A binder for this site on a mycobacterial SRPBCC domain-containing protein faces a mixed chemical problem. Exposed leucines and prolines, mostly in loops, lie among arginines, so the binder must cover greasy patches while accommodating positive charge.

Target sequence: MLAREIRTEVRIAAPPQRVWAVLTDFGTYGQWNPFFVAVTGVAEPGAALSLRTKLFERSTPRNFAVTVRVADPARKLEWGGGLGIPRLMDGVHGFELTADGGGTAVRHYERLTGLLVPPAGRLVSTLEKRYLTLNDALRRRAEQIAP

Starting binder, with four helices: DDDDEEEAFIKEFKEWSLRKAKRYRALGFDEVADMLEDLAAALEDPEGFDKWVAKIKKKLKGSKKFNDQIDEIINNPALQ

A model of the two together, with the target as the first chain:
Amino acid sequence: MLAREIRTEVRIAAPPQRVWAVLTDFGTYGQWNPFFVAVTGVAEPGAALSLRTKLFERSTPRNFAVTVRVADPARKLEWGGGLGIPRLMDGVHGFELTADGGGTAVRHYERLTGLLVPPAGRLVSTLEKRYLTLNDALRRRAEQIAP
Amino acid sequence: DDDDEEEAFIKEFKEWSLRKAKRYRALGFDEVADMLEDLAAALEDPEGFDKWVAKIKKKLKGSKKFNDQIDEIINNPALQ
Repeated sequence: MLAREIRTEVRIAAPPQRVWAVLTDFGTYGQWNPFFVAVTGVAEPGAALSLRTKLFERSTPRNFAVTVRVADPARKLEWGGGLGIPRLMDGVHGFELTADGGGTAVRHYERLTGLLVPPAGRLVSTLEKRYLTLNDALRRRAEQIAP
Repeated sequence: DDDDEEEAFIKEFKEWSLRKAKRYRALGFDEVADMLEDLAAALEDPEGFDKWVAKIKKKLKGSKKFNDQIDEIINNPALQ
């Protein structure tokens, strides 16, 4: 009921298998990802991930514990539970990959739910800007090595 | 400036929290209003938010009144 969605897209000149490899190589996130600066865990449904996250470019990173909900190779990665306050503040974060003319169309999204989720506005615009920055970094990393 | 963006976000979130607290208190939801006032104060302290989260999780485990108020609000879109 109380829900806000962030939806972004990026087109990457690399096949979905390559984009998937970058997204699921959690140990190297600190080399490229400006938002999730360190991640531990495995891309398997039900697995726990620890996400060290910079909500703003210069903020001190915060740790979020999430559970992988979906890990469909070269198609969809989704996790949830990071805010950890049911009914009050919780999120589902994901990446959907679609093959597109030898490259990949990526939908990068988050759905925030709960009583404490403020109205769309600065929260949505701030996260959207951060996710667009993440998208560009993902694109650069995935395109860095052509097959 | 990224520092200005974080400061503006925190200010808006604090203001929103206090507006919602005032509304919920007027409607008789004192436990939820207390939570929102505590959130606004916690956003002023770098460690304050983590302490607030721990407090709310404890109340979710132990306070029927708190849980009942949350559920009443969530199940009624007009109260949101």

All structures and binding effects here come from computation, not experiment. Mutations are always in the binder, and each mutant is built on and compared with the best design so far.

## Mutant 1

Changing glutamate 6 to glutamine, phenylalanine 13 to isoleucine and glutamine 80 to arginine leaves predicted affinity about the same. The helix 1 replacements keep their target partners, Phe56 and Pro118, while the binder's tail shifts from target Leu2 to Met1. The starting design stays.

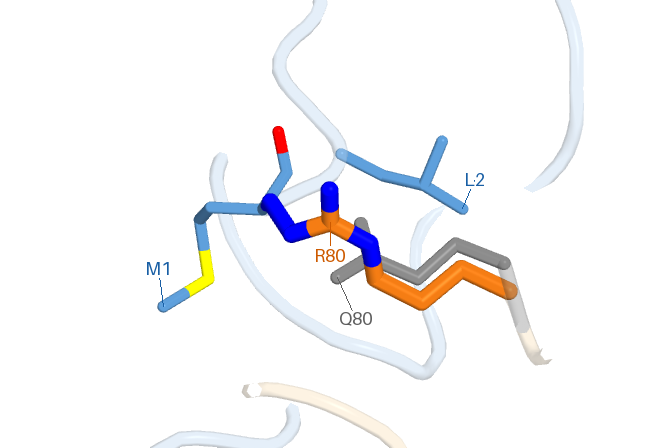
Glutamine 80 to arginine near target Met1 and Leu2, with the old side chain gray, the new one orange and target residues blue. Only one of the repeated predictions is pictured each time, with dashes for its possible hydrogen bonds; the text goes by what most predictions agree on, which may be fewer bonds.

## Mutant 2

With alanine 8 to isoleucine, phenylalanine 49 to aspartate and phenylalanine 66 to leucine, predicted affinity hardly moves. Ile8 lies against target Arg122, as alanine does. Asp49 gains a salt bridge to target Arg62, but binder Phe9 and Met35 each lose a contact, perhaps offsetting it. None is kept.

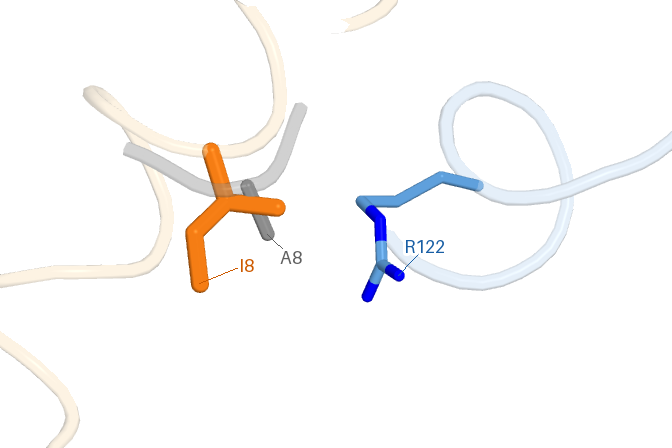
Alanine 8 to isoleucine beside target Arg122.

## Mutant 3

Aspartate 3 to methionine and lysine 57 to arginine make no real difference to predicted affinity. Position 3 gives up a salt bridge with target Arg58, while Arg57 gains a hydrogen bond to the backbone of target Gly84. The exchange may be even, and neither is kept.

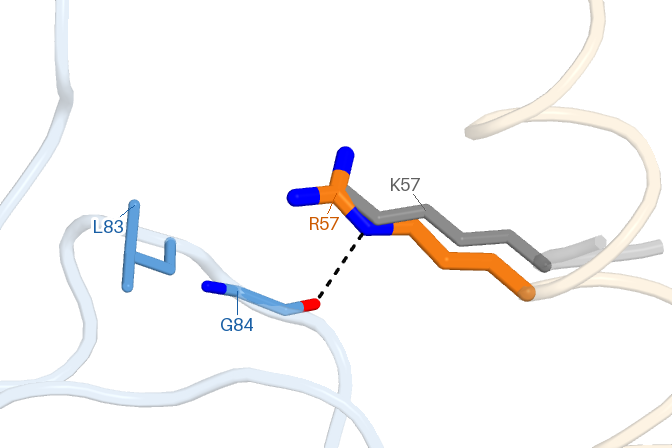
Lysine 57 to arginine near target Leu83 and Gly84.

## Mutant 4

Predicted affinity holds steady for aspartate 2 to lysine, phenylalanine 49 to isoleucine and isoleucine 74 to aspartate. Lys2 removes a like-charge pairing with target Glu57 but loses a backbone hydrogen bond to target Arg58. Asp74 trades packing against target Arg87 for a salt bridge with it. The starting design remains.

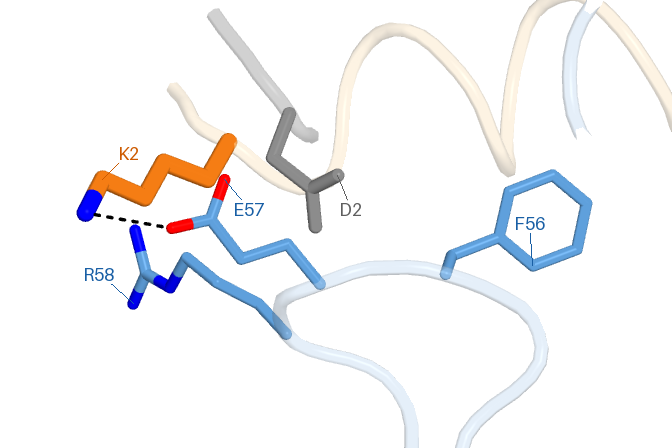
Aspartate 2 to lysine near target Phe56, Glu57 and Arg58.

## Mutant 5

Isoleucine 56 to threonine and proline 77 to tyrosine leave predicted affinity essentially unchanged. Either residue at 56 only grazes target Ile85 and Leu88, and position 77 has no lasting contact, so little seems at stake. Both are dropped.

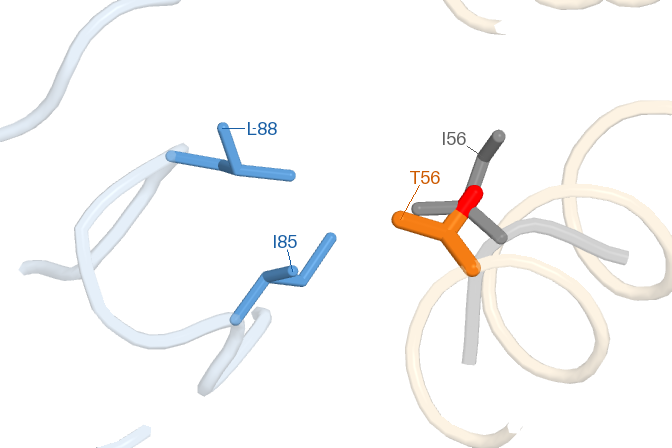
Isoleucine 56 to threonine near target Ile85 and Leu88.

## Mutant 6

After aspartate 2 to asparagine and glutamine 80 to glutamate, predicted affinity is much as before. Neutral Asn2 hydrogen-bonds to the backbone of target Glu57 and Arg58, and Glu80 to that of target Met1 and Leu2. Chain ends are often mobile, which may limit such bonds' value. Neither is kept.

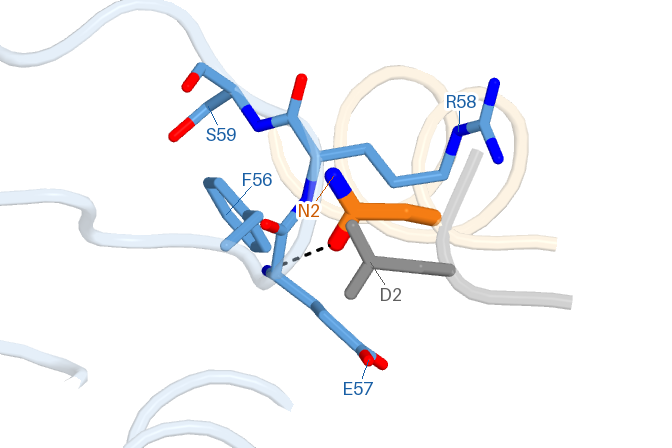
Aspartate 2 to asparagine beside target Phe56 through Ser59.

## Mutant 7

Phenylalanine 13 to methionine and isoleucine 70 to leucine give higher predicted affinity. Flexible Met13 meets target Pro119 instead of Pro118, while Leu70 keeps isoleucine's target partners, Arg87 and Leu88. Binder Glu5 gains a salt bridge to target Arg122, and binder Phe9 reaches target Ala120. Helix 1 may sit better, though neither mutation can be credited alone. This becomes the best design so far.

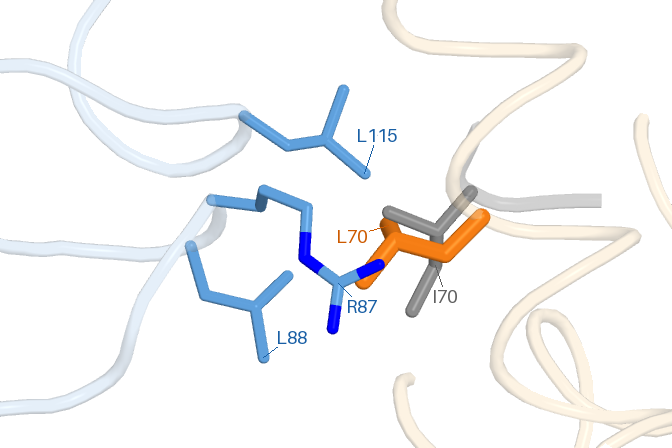
Isoleucine 70 to leucine near target Arg87, Leu88 and Leu115.

## Mutant 8

Leucine 39 to methionine, proline 46 to tryptophan and isoleucine 74 to glutamate send predicted affinity far lower. Met39 still touches target Leu116, and Trp46 reaches target Arg62. Glu74 forms a salt bridge with target Arg87 but abandons target Leu2 and Leu115, and binder Glu5 loses its bridge. Lost packing may contribute, although mutant 4 tolerates an acid at 74. All are discarded.

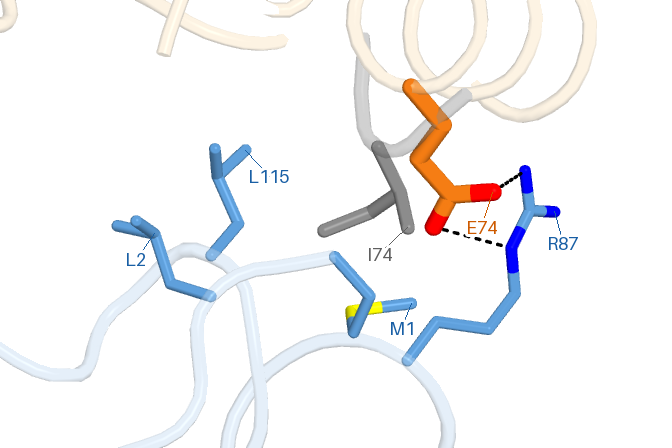
Isoleucine 74 to glutamate near target Leu2, Arg87 and Leu115.

## Mutant 9

Predicted affinity is lower with alanine 8 to glutamate, valine 53 to isoleucine and leucine 70 back to isoleucine. Despite its opposite charge, Glu8 only brushes target Arg122, and Ile53 loses valine's contact with target Ile85. Ile70 keeps the same partners, but the helix 1 contacts gained in mutant 7 with target Pro119, Ala120 and Arg122 disappear. Any of these could matter, and none of the mutations is kept.

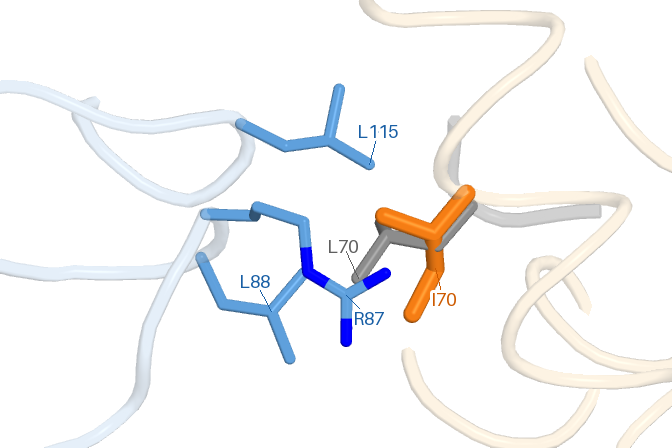
Leucine 70 to isoleucine near target Arg87, Leu88 and Leu115.

## Mutant 10

Proline 46 to glutamine, phenylalanine 49 to tryptophan and aspartate 50 to glutamate make predicted affinity much lower. Gln46 hydrogen-bonds to the backbone of target Asn63, but Trp49 leaves target Arg62 for Leu83, and Glu50 loses the salt bridge to Arg62. That bridge may need aspartate's shorter reach. The mutant is set aside.

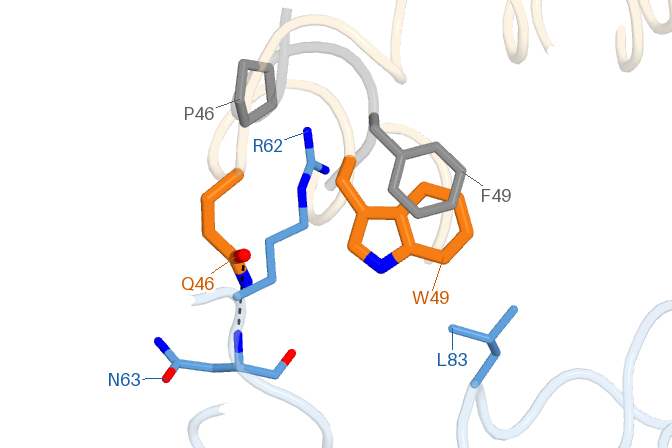
Phenylalanine 49 to tryptophan and proline 46 to glutamine near target Arg62, Asn63 and Leu83.

## Mutant 11

Glutamate 5 to phenylalanine and phenylalanine 9 to tyrosine lower predicted affinity. Phe5 adds packing on target Leu123 but cannot form a salt bridge with target Arg122. Tyr9 keeps Leu123 while losing target Phe56, Ala120 and Arg122, suggesting that its hydroxyl fits poorly here. Neither is kept.

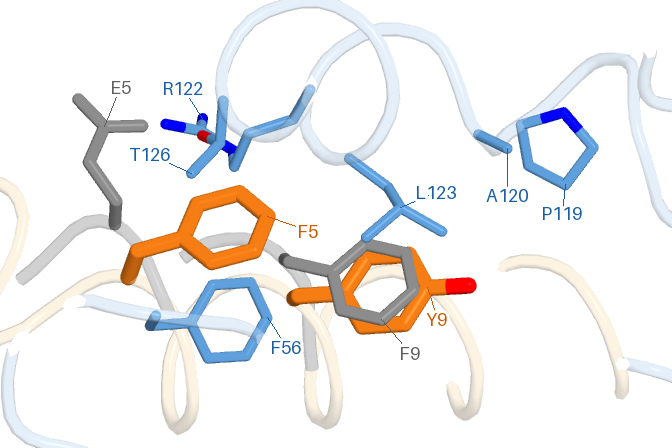
Phenylalanine 9 to tyrosine and glutamate 5 to phenylalanine near target Phe56, Arg122 and Leu123.

## Mutant 12

For glutamate 12 to leucine, leucine 39 to methionine and lysine 57 to arginine, predicted affinity is far lower. Leu12 loses both packing and salt bridge with target Arg122, and binder Glu5 loses its bridge too. Arg57 bonds to target Gly84, as in the neutral mutant 3. Lost charge pairing is a plausible cause, but Met39, though still touching target Leu116, also appears in mutant 8. All are dropped.

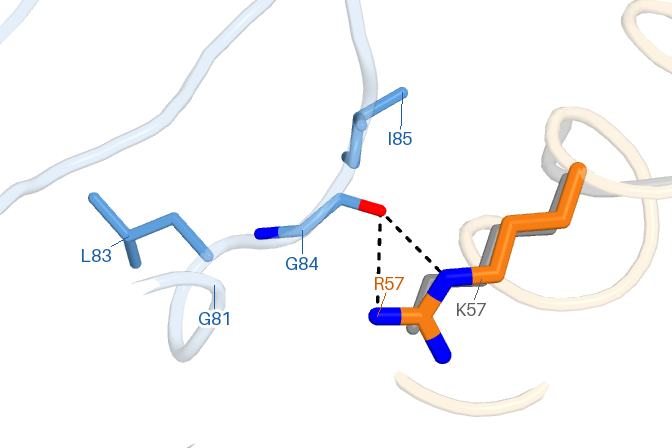
Lysine 57 to arginine near target Leu83, Gly84 and Ile85.

## Mutant 13

Aspartate 1 to glutamine and aspartate 50 to glycine yield lower predicted affinity. Position 1 has no stable target contact either way. Gly50 removes the salt bridge to target Arg62 and may loosen helix 3. With mutant 10, this suggests that Asp50 matters, and neither mutation is kept.

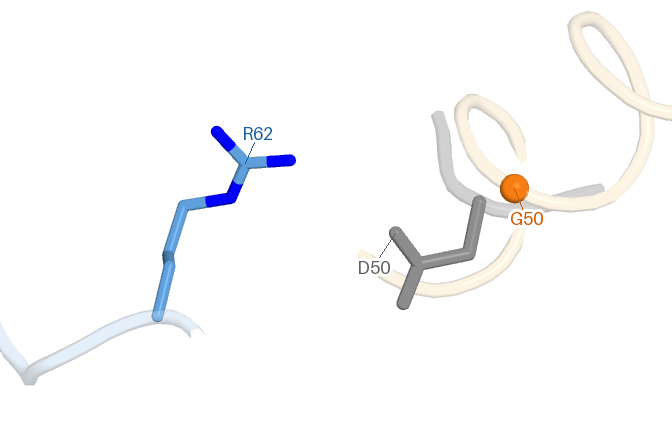
Aspartate 50 to glycine beside target Arg62.

## Mutant 14

Phenylalanine 9 to tyrosine, glutamate 12 to arginine and leucine 70 to phenylalanine leave predicted affinity much lower. Arg12 puts positive charge beside target Arg122, probably replacing attraction with repulsion, and Tyr9 again loses target Ala120 and Arg122. Phe70 reaches target Leu115, but binder Asn67 loses its hydrogen bond to target Arg87. The mutant is discarded.

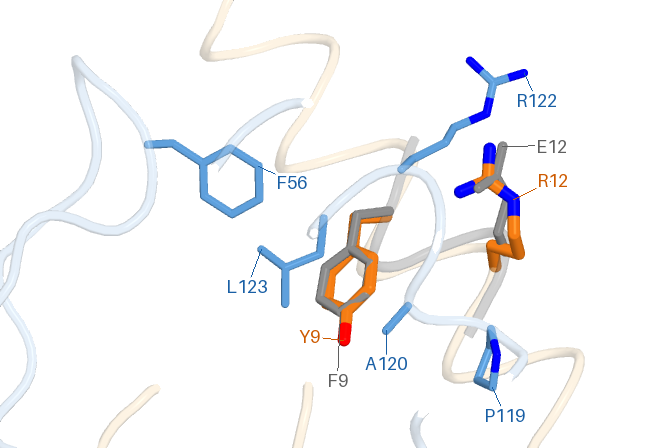
Phenylalanine 9 to tyrosine and glutamate 12 to arginine near target Phe56, Ala120 and Arg122.

## Mutant 15

Predicted affinity is far lower after glutamate 5 to asparagine and glutamate 12 to phenylalanine. Asn5 only skims target Phe56, while Phe12 rests against target Pro118 and Arg122. Both salt bridges to Arg122 are gone, and ring packing apparently cannot replace them. Neither is kept.

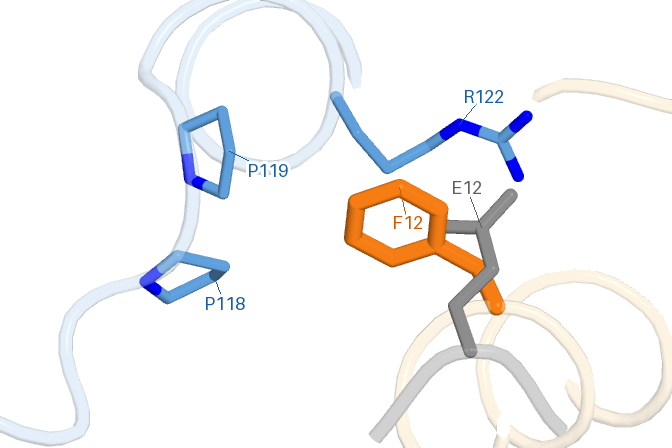
Glutamate 12 to phenylalanine near target Pro118, Pro119 and Arg122.

## Mutant 16

With alanine 8, phenylalanine 49 and isoleucine 74 each changed to leucine, predicted affinity is higher. Leu8 lies against target Arg122, Leu49 eases away from target Arg62, and Leu74 keeps target Arg87 and Leu115 but loses Leu2. These contacts do not explain the gain, though leucine may cover more of Arg122 than alanine does. All three are kept.

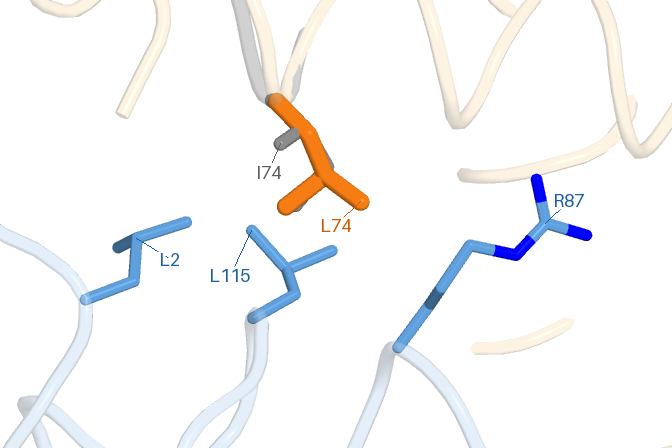
Isoleucine 74 to leucine near target Leu2, Arg87 and Leu115.

## The final design

Mutant 16 is the best overall, with a confidently modelled interface and much higher predicted affinity than the start. It carries Leu8, Met13, Leu49, Leu70 and Leu74.

Final sequence: DDDDEEELFIKEMKEWSLRKAKRYRALGFDEVADMLEDLAAALEDPEGLDKWVAKIKKKLKGSKKFNDQLDEILNNPALQ

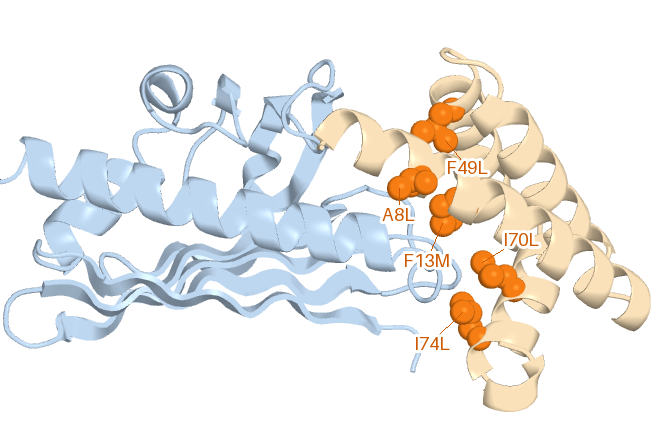
The final complex, with the target pale blue, the binder pale orange and side chains that differ from the start as orange spheres.

The predictions favor a binder that meets the target's arginines with both charge and packing. Target Arg122 takes binder Glu5 and Glu12, with nonpolar Leu8 alongside. Target Arg62 takes the short acid Asp50, and target Arg87 takes Asn67 and Asp71, flanked by Leu70 and Leu74.

The greasy patches call for nonpolar partners: binder Phe9 on target Phe56, Ala120 and Leu123, binder Met13 and Trp16 on target Pro119, binder Leu39 on target Leu116, and binder Val53 on target Ile85.

Although the mutations always come in groups, the predictions argue against removing the glutamates at 5 and 12, replacing Asp50 or Pro46, or placing tyrosine at 9 or methionine at 39. Extra polar contacts at the binder's ends bring no predicted gain.